# Nanobody variants against a DUF2917 domain-containing protein

The target is a DUF2917 domain-containing protein from Alcaligenaceae.

Target sequence: MSFRLAGRSTMLLRRASGLRIVCHVGTLWVSEYRQPDDSVLHAGEAITVGSDRDVVLSGLPDAQVALIQVAGAP

Starting nanobody, numbered sequentially: QLQLVESGGGLVQAGGSMRLSCAASGSISNYVMGWHRQAPGKQRELVAAIVGRAEIYDDSVKGRFTISRDNTKNTVYLQMNSLKVEDTAVYYCARHRYNGDRYYTYWGQGTQVTVSS

The predicted pose of the binder on its target:
Amino acid sequence: MSFRLAGRSTMLLRRASGLRIVCHVGTLWVSEYRQPDDSVLHAGEAITVGSDRDVVLSGLPDAQVALIQVAGAP
Amino acid sequence: QLQLVESGGGLVQAGGSMRLSCAASGSISNYVMGWHRQAPGKQRELVAAIVGRAEIYDDSVKGRFTISRDNTKNTVYLQMNSLKVEDTAVYYCARHRYNGDRYYTYWGQGTQVTVSS
């Protein structure tokens, strides 16, 4: 699934451990609840969510984002 | 061909609740299923999605909307509570697929949700 974050838009991810987050275009800020260090993804970079803590995604200032289940669909 | 059929839309007063359903003609297991909406004069926007146990919400609907699915019925739901006039839109169900190279989205025809004050 791919979507755009622009302006003040944010996206909440819940129970997302194991979900892969990809930044395709722009710059993406990834903030995990009660994690002191945020992640910043540039175009072409990705991370995998390591816990079920809530995650907030926002653009800096804009990003094209993809969410990928690590185990592929058949 | 995969078919996605939304239902449950209509007219509701602000502060009210509504539940949307999306019946798929094929399996929804192992896919990202989403609800998107398009208000007049605006682009279609992601509202919520579900993949595995993960739930994804736009900030404007978190705490008010809940996405869920029943894989045995190939059906996805959107429970919408505390509805606002700003939630007025056509709501589309989507199944998203990534084949290792490209992203593909299958869209339903949409269901109108109108929230009146």

All structures and binding changes here are computed predictions, not laboratory measurements.

Round 1. The binder mutation p.Arg53Gln, in CDR2, is predicted to impair binding. Arg53 forms a salt bridge with target Asp52, although it also lies near the target's positive Arg15. Neutral glutamine only grazes target Arg14 and Arg15, suggesting that the bridge is worth more than any relief from repulsion. The starting design remains the parent.

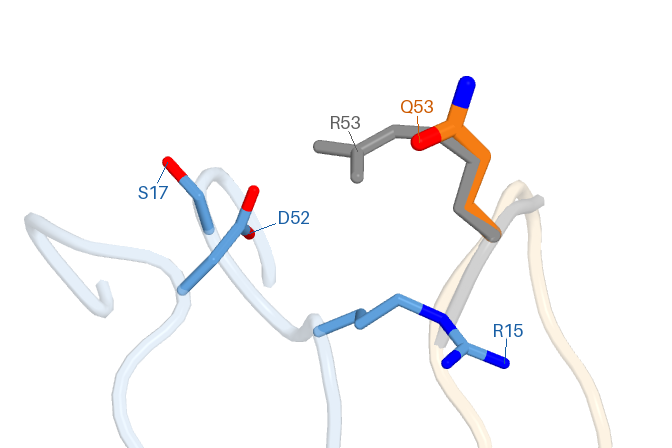
The p.Arg53Gln site, with the old side chain gray, the new one orange, and target Arg15, Ser17 and Asp52 blue. Throughout, dashed lines are the polar contacts of just the one model drawn; the discussion ignores those that don't recur across predictions.

Round 2. In CDR3, p.Asp101Gly is predicted to be tolerated, leaving binding about the same. Neither residue makes a lasting contact with the target, which probably explains why removing the charge matters little. The parent is kept.

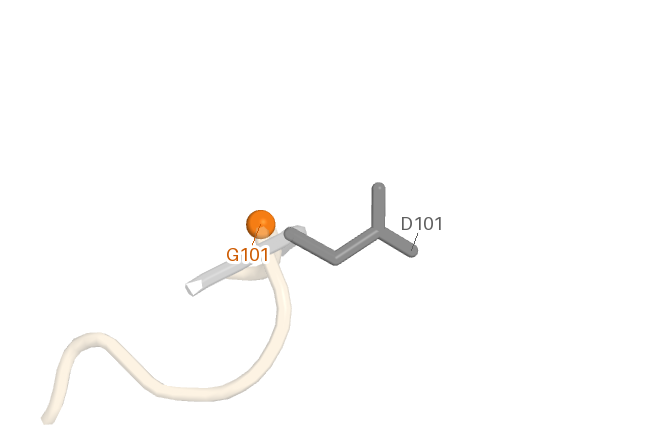
The p.Asp101Gly site, with no target residue near enough to draw.

Round 3. Pairing p.Arg53Trp with p.Ile56Tyr in CDR2 brings a large predicted loss. In the parent, Arg53 pairs with target Asp52, and Ile56 nestles against target Met11, Leu13 and Leu67. The variant cannot be placed reliably on the target. A lost salt bridge, crowding by the aromatic rings, or both could be responsible.

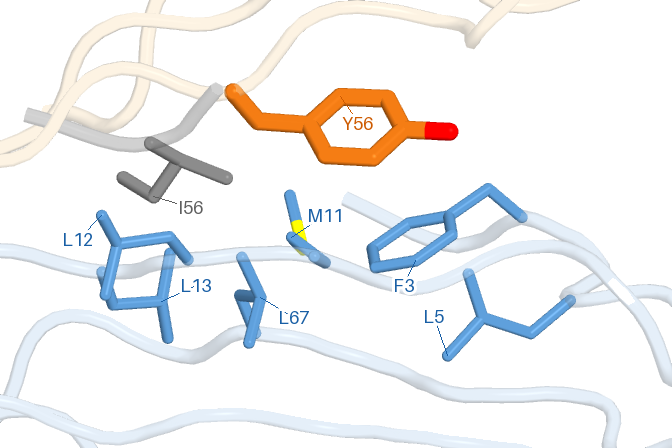
The p.Ile56Tyr mutation among target Phe3, Met11, Leu13 and Leu67.

Round 4. With p.Asn30Asp in CDR1 and p.His96Leu in CDR3, the nanobody is expected to be a much weaker binder. Beforehand, Asn30 just brushes target Gln69, while His96 rests on target Met1. The variant's position is uncertain, so its contacts offer no explanation, and neither mutation can be singled out.

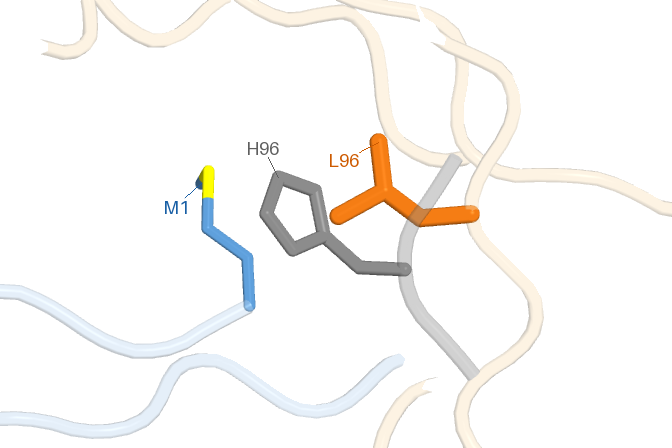
The p.His96Leu mutation beside target Met1.

Round 5. On its own, p.Ile56Asn is predicted to be severely damaging. It puts a polar amide where isoleucine meets the target's hydrophobic Met11, Leu13 and Leu67, and no dependable bound arrangement emerges. Burying an amide without hydrogen-bond partners is costly, so this position probably needs a nonpolar side chain.

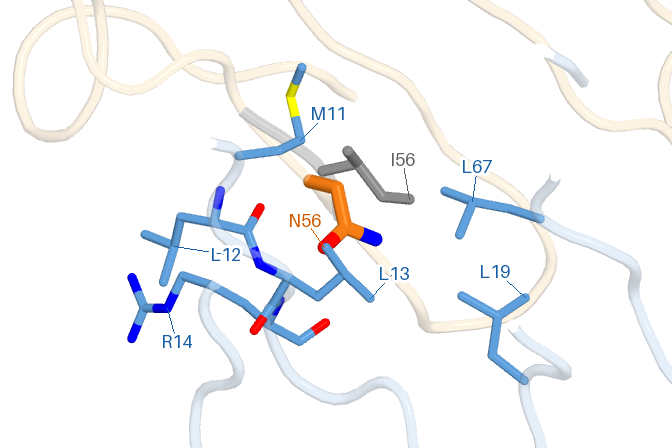
The p.Ile56Asn variant laid onto the parent's pose, near target Met11, Leu13 and Leu67.

Round 6. The CDR3 mutation p.Tyr103Trp gives a predicted loss. Tyrosine hydrogen-bonds to target His24 and lies against Ala66, whereas tryptophan leans on target Met1 and Ile68. The new packing apparently fails to repay the lost interactions, and the starting design is still the parent.

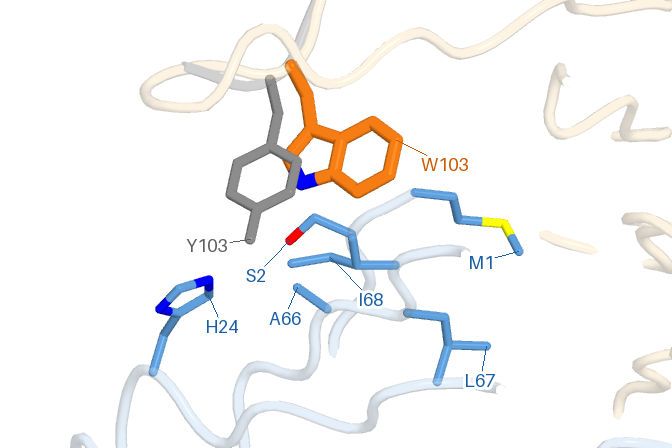
The p.Tyr103Trp mutation with target Met1, His24, Ala66 and Ile68.

Round 7. Together, p.Asp101Gly and p.Tyr103Asp are predicted to improve binding. Gly101 still has no steady partner. Asp103 gives up the tyrosine's contacts, settles against target Met1 and Ser2, and hydrogen-bonds to the Ser2 backbone. Since p.Asp101Gly alone is neutral in round 2, the gain probably comes from Asp103, whose short carboxylate is a good hydrogen-bond acceptor. Both mutations enter the new parent.

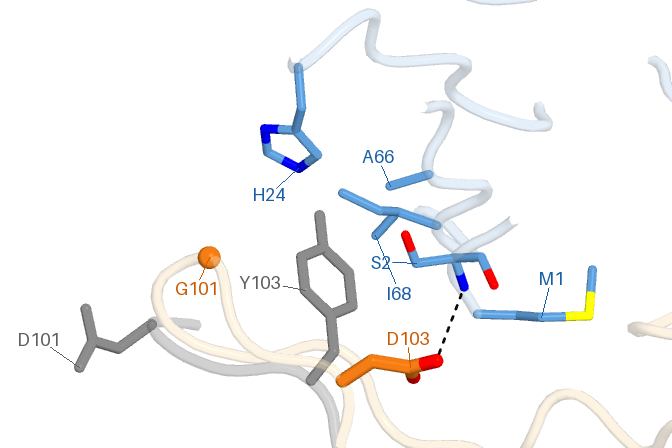
The p.Tyr103Asp and p.Asp101Gly mutations, with target Met1, Ser2, His24 and Ala66.

Round 8. Introducing p.Ile56Pro is predicted to impair binding greatly. Proline still touches target Met11, Leu13 and Leu67, so these contacts do not explain the result. Nearby, binder Val51 trades target Gln69 for Met1 and Leu19, and binder Asp58 leaves target Met11. Proline's constrained backbone may strain this segment, where binder Glu55 and Tyr57 hydrogen-bond to a target strand. Isoleucine stays.

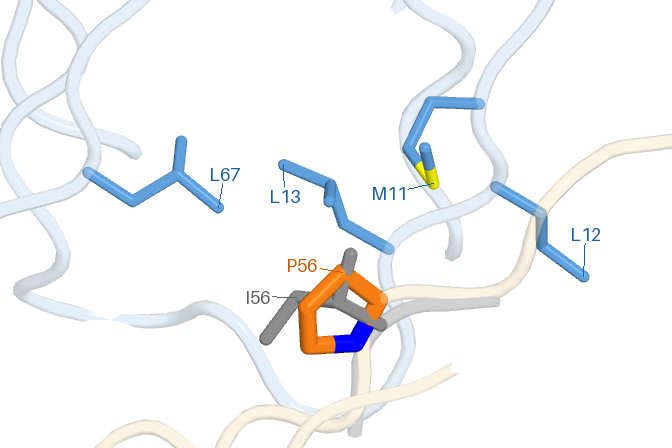
The p.Ile56Pro mutation facing target Met11, Leu12, Leu13 and Leu67.

Round 9. The combination of p.Ile56Leu and p.Asp103Phe leaves predicted binding essentially unchanged. Leu56 keeps the isoleucine's partners and adds target Phe3. Phe103 touches target Met1, Ser2 and Ala66, but its ring cannot keep the hydrogen bond to the Ser2 backbone. A neutral pair can hide opposing effects. The parent is retained.

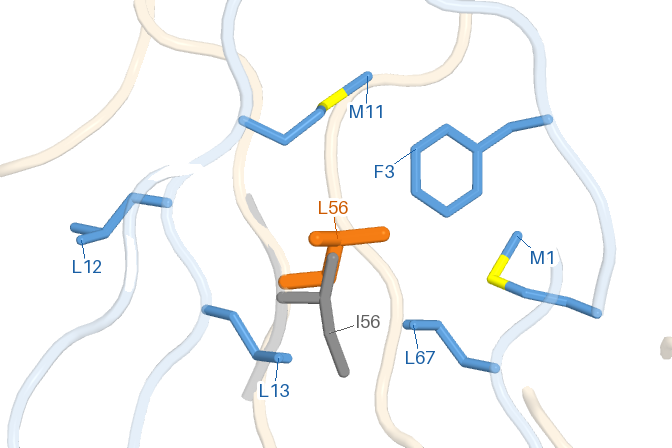
The p.Ile56Leu mutation with target Phe3, Met11, Leu13 and Leu67.

Round 10. Taken alone, p.Ile56Leu yields a predicted gain and is carried forward. Leucine again reaches target Phe3 as well as Met11, Leu13 and Leu67, while binder Val51 gains target Leu19 and binder Tyr98 gains target Met1. Leucine branches farther from the backbone than isoleucine, which may suit this hydrophobic patch better. Comparison with round 9 implies that Phe103 cancels the benefit.

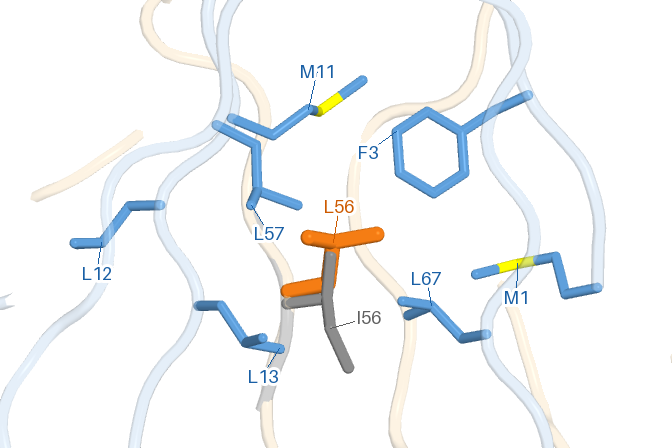
The p.Ile56Leu mutation amid target Phe3, Met11, Leu13, Leu57 and Leu67.

Round 11. In CDR3, p.Tyr98Ser is predicted to be damaging. The parent's Tyr98 spreads across target Met1, Ser2, His24, Ala66 and Ile68 and hydrogen-bonds to His24. Serine holds no stable contact: it has a hydroxyl too, but seemingly lacks the necessary reach and surface. Tyrosine is kept.

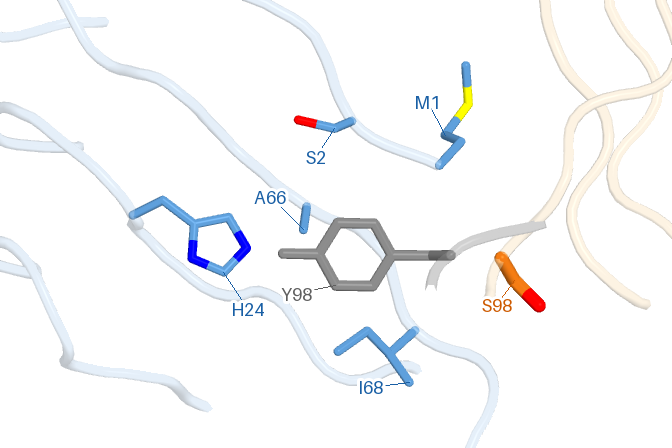
The p.Tyr98Ser mutation with target Met1, Ser2, His24, Ala66 and Ile68.

Round 12. The variant carrying p.Tyr31Trp in CDR1 and p.Leu56Met in CDR2 is expected to be a far weaker binder. Trp31 reaches target Ala73, where tyrosine has no steady contact, and Met56 adds target Met1 to the leucine's partners. Added contacts do not explain the loss. Methionine's flexibility or tryptophan's bulk might, but their effects cannot be separated. Neither is adopted.

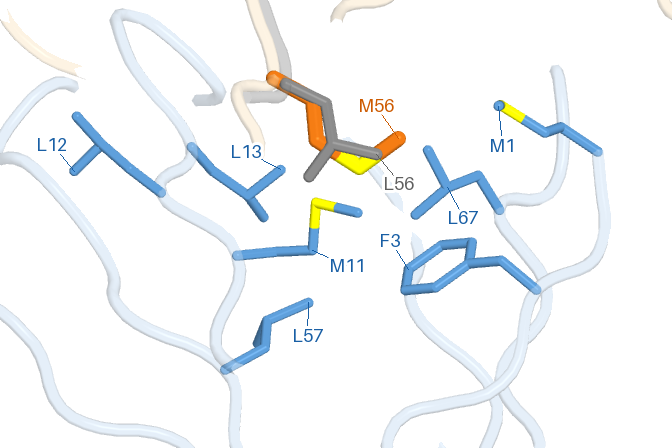
The p.Leu56Met mutation among target Met1, Phe3, Met11, Leu13 and Leu67.

Round 13. A predicted loss follows from p.Glu55Ile with p.Tyr57Phe, both in CDR2. Their backbone hydrogen bonds to target Arg14 and Leu12 survive. However, Ile55 cannot form the glutamate's salt bridge with target Arg15, and Phe57 loses the tyrosine's packing against target Arg14. Either change could account for the result, and the parent stands.

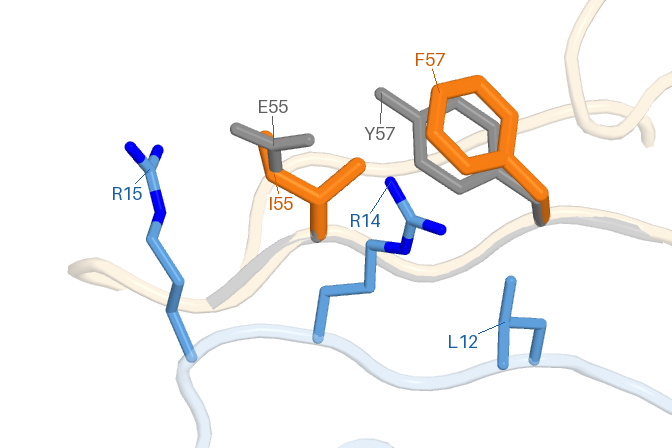
The p.Glu55Ile and p.Tyr57Phe mutations alongside target Leu12, Arg14 and Arg15.

Round 14. Combining p.His96Leu and p.Tyr98Met in CDR3 is predicted to impair binding sharply. Leu96 still rests on target Met1, but Met98 merely skims that residue, giving up the tyrosine's broad packing and its hydrogen bond to target His24. Binder Asp103 also loses its packing against target Ser2. Round 11 suggests that removing Tyr98 contributes, while the share of Leu96 is unknown. Both mutations are dropped.

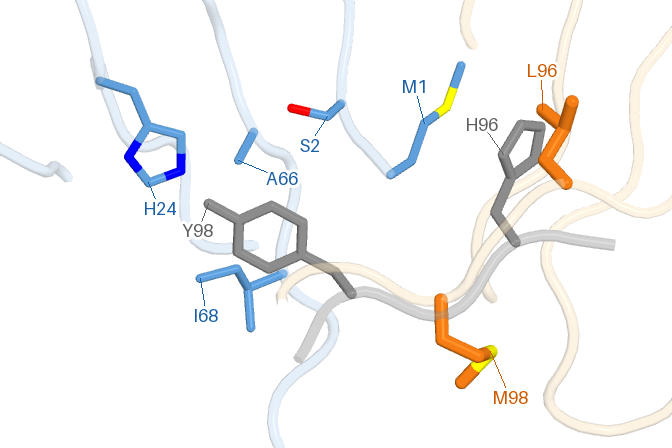
The p.Tyr98Met and p.His96Leu mutations with target Met1, Ser2, His24 and Ile68.

Round 15. Adding p.Asn30Phe in CDR1 and p.Tyr57Arg in CDR2 produces a large predicted loss. Position 30 goes from no lasting contact to a glancing one with target Gln69. Arg57 keeps the backbone bond to target Leu12 and packs against it, but brings a positive charge close to target Arg14. Repulsion is a plausible cause, though Phe30 cannot be excluded. The parent is unchanged.

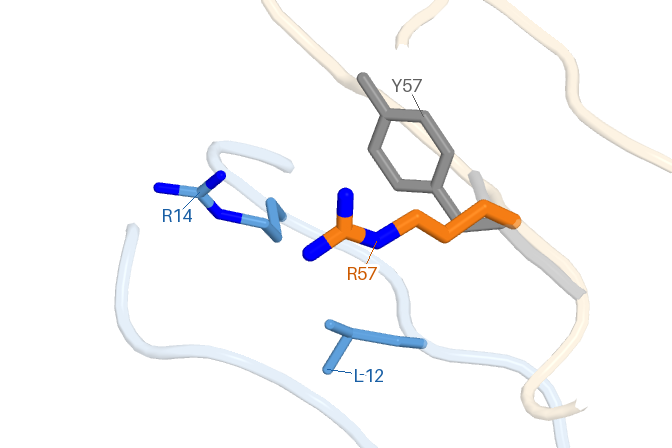
The p.Tyr57Arg mutation next to target Leu12 and Arg14.

Round 16. In CDR1, p.Val32Ala is predicted to be advantageous and is kept. Alanine touches target Met1, as valine does. Binder Val51 now also reaches target Met1 and Leu67, while binder Asp58 and Asp59 lose packing against target Met11 and Thr10, respectively. The smaller side chain may give Val51 room to settle closer.

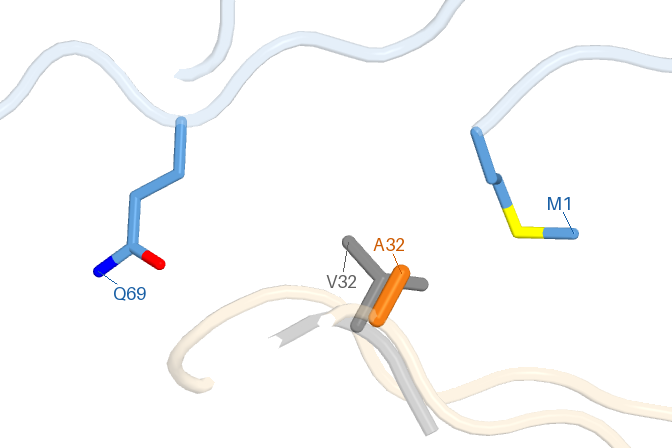
The p.Val32Ala mutation with target Met1 and Gln69.

The best design carries p.Val32Ala, p.Ile56Leu, p.Asp101Gly and p.Tyr103Asp, and is expected to be a much stronger binder than the start.

Final sequence: QLQLVESGGGLVQAGGSMRLSCAASGSISNYAMGWHRQAPGKQRELVAAIVGRAELYDDSVKGRFTISRDNTKNTVYLQMNSLKVEDTAVYYCARHRYNGGRDYTYWGQGTQVTVSS

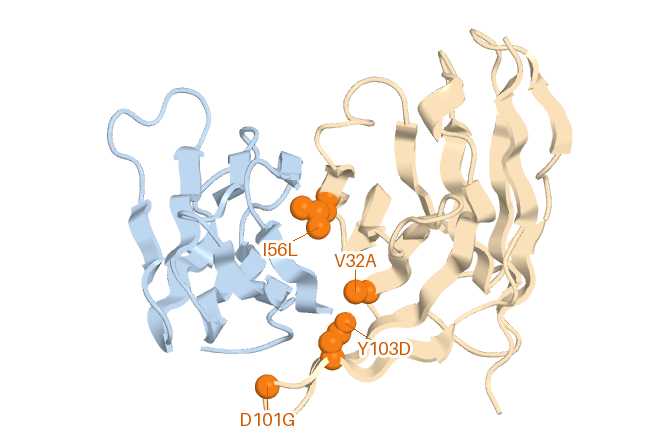
The whole final complex, with the target pale blue, the binder pale orange, and side chains that differ from the start as orange spheres.

The predictions favor a binder that pairs with a target strand, using the backbones of Glu55, Tyr57 and Asp59 to hold target Arg14, Leu12 and Thr10. Within this segment, leucine is the best residue tried at position 56, meeting target Phe3, Met11, Leu13 and Leu67. Complementary charges appear useful alongside it: binder Arg53 opposite target Asp52 and, less certainly, binder Glu55 opposite target Arg15.

Target Met1 forms a second focus, surrounded by binder residues including Leu46, Ala49, Val51 and His96. Here the predictions favor a small alanine at 32, a tyrosine at 98 that reaches target His24, and an aspartate at 103 that bonds to the target's Ser2 backbone.

They disfavor asparagine or proline at 56, glutamine at 53, loss of the ring at 98, and aromatic residues in place of Asp103. Tyrosine or methionine at 56, a positive charge at 57 and leucine at 96 also warrant caution, although that evidence comes only from paired mutations.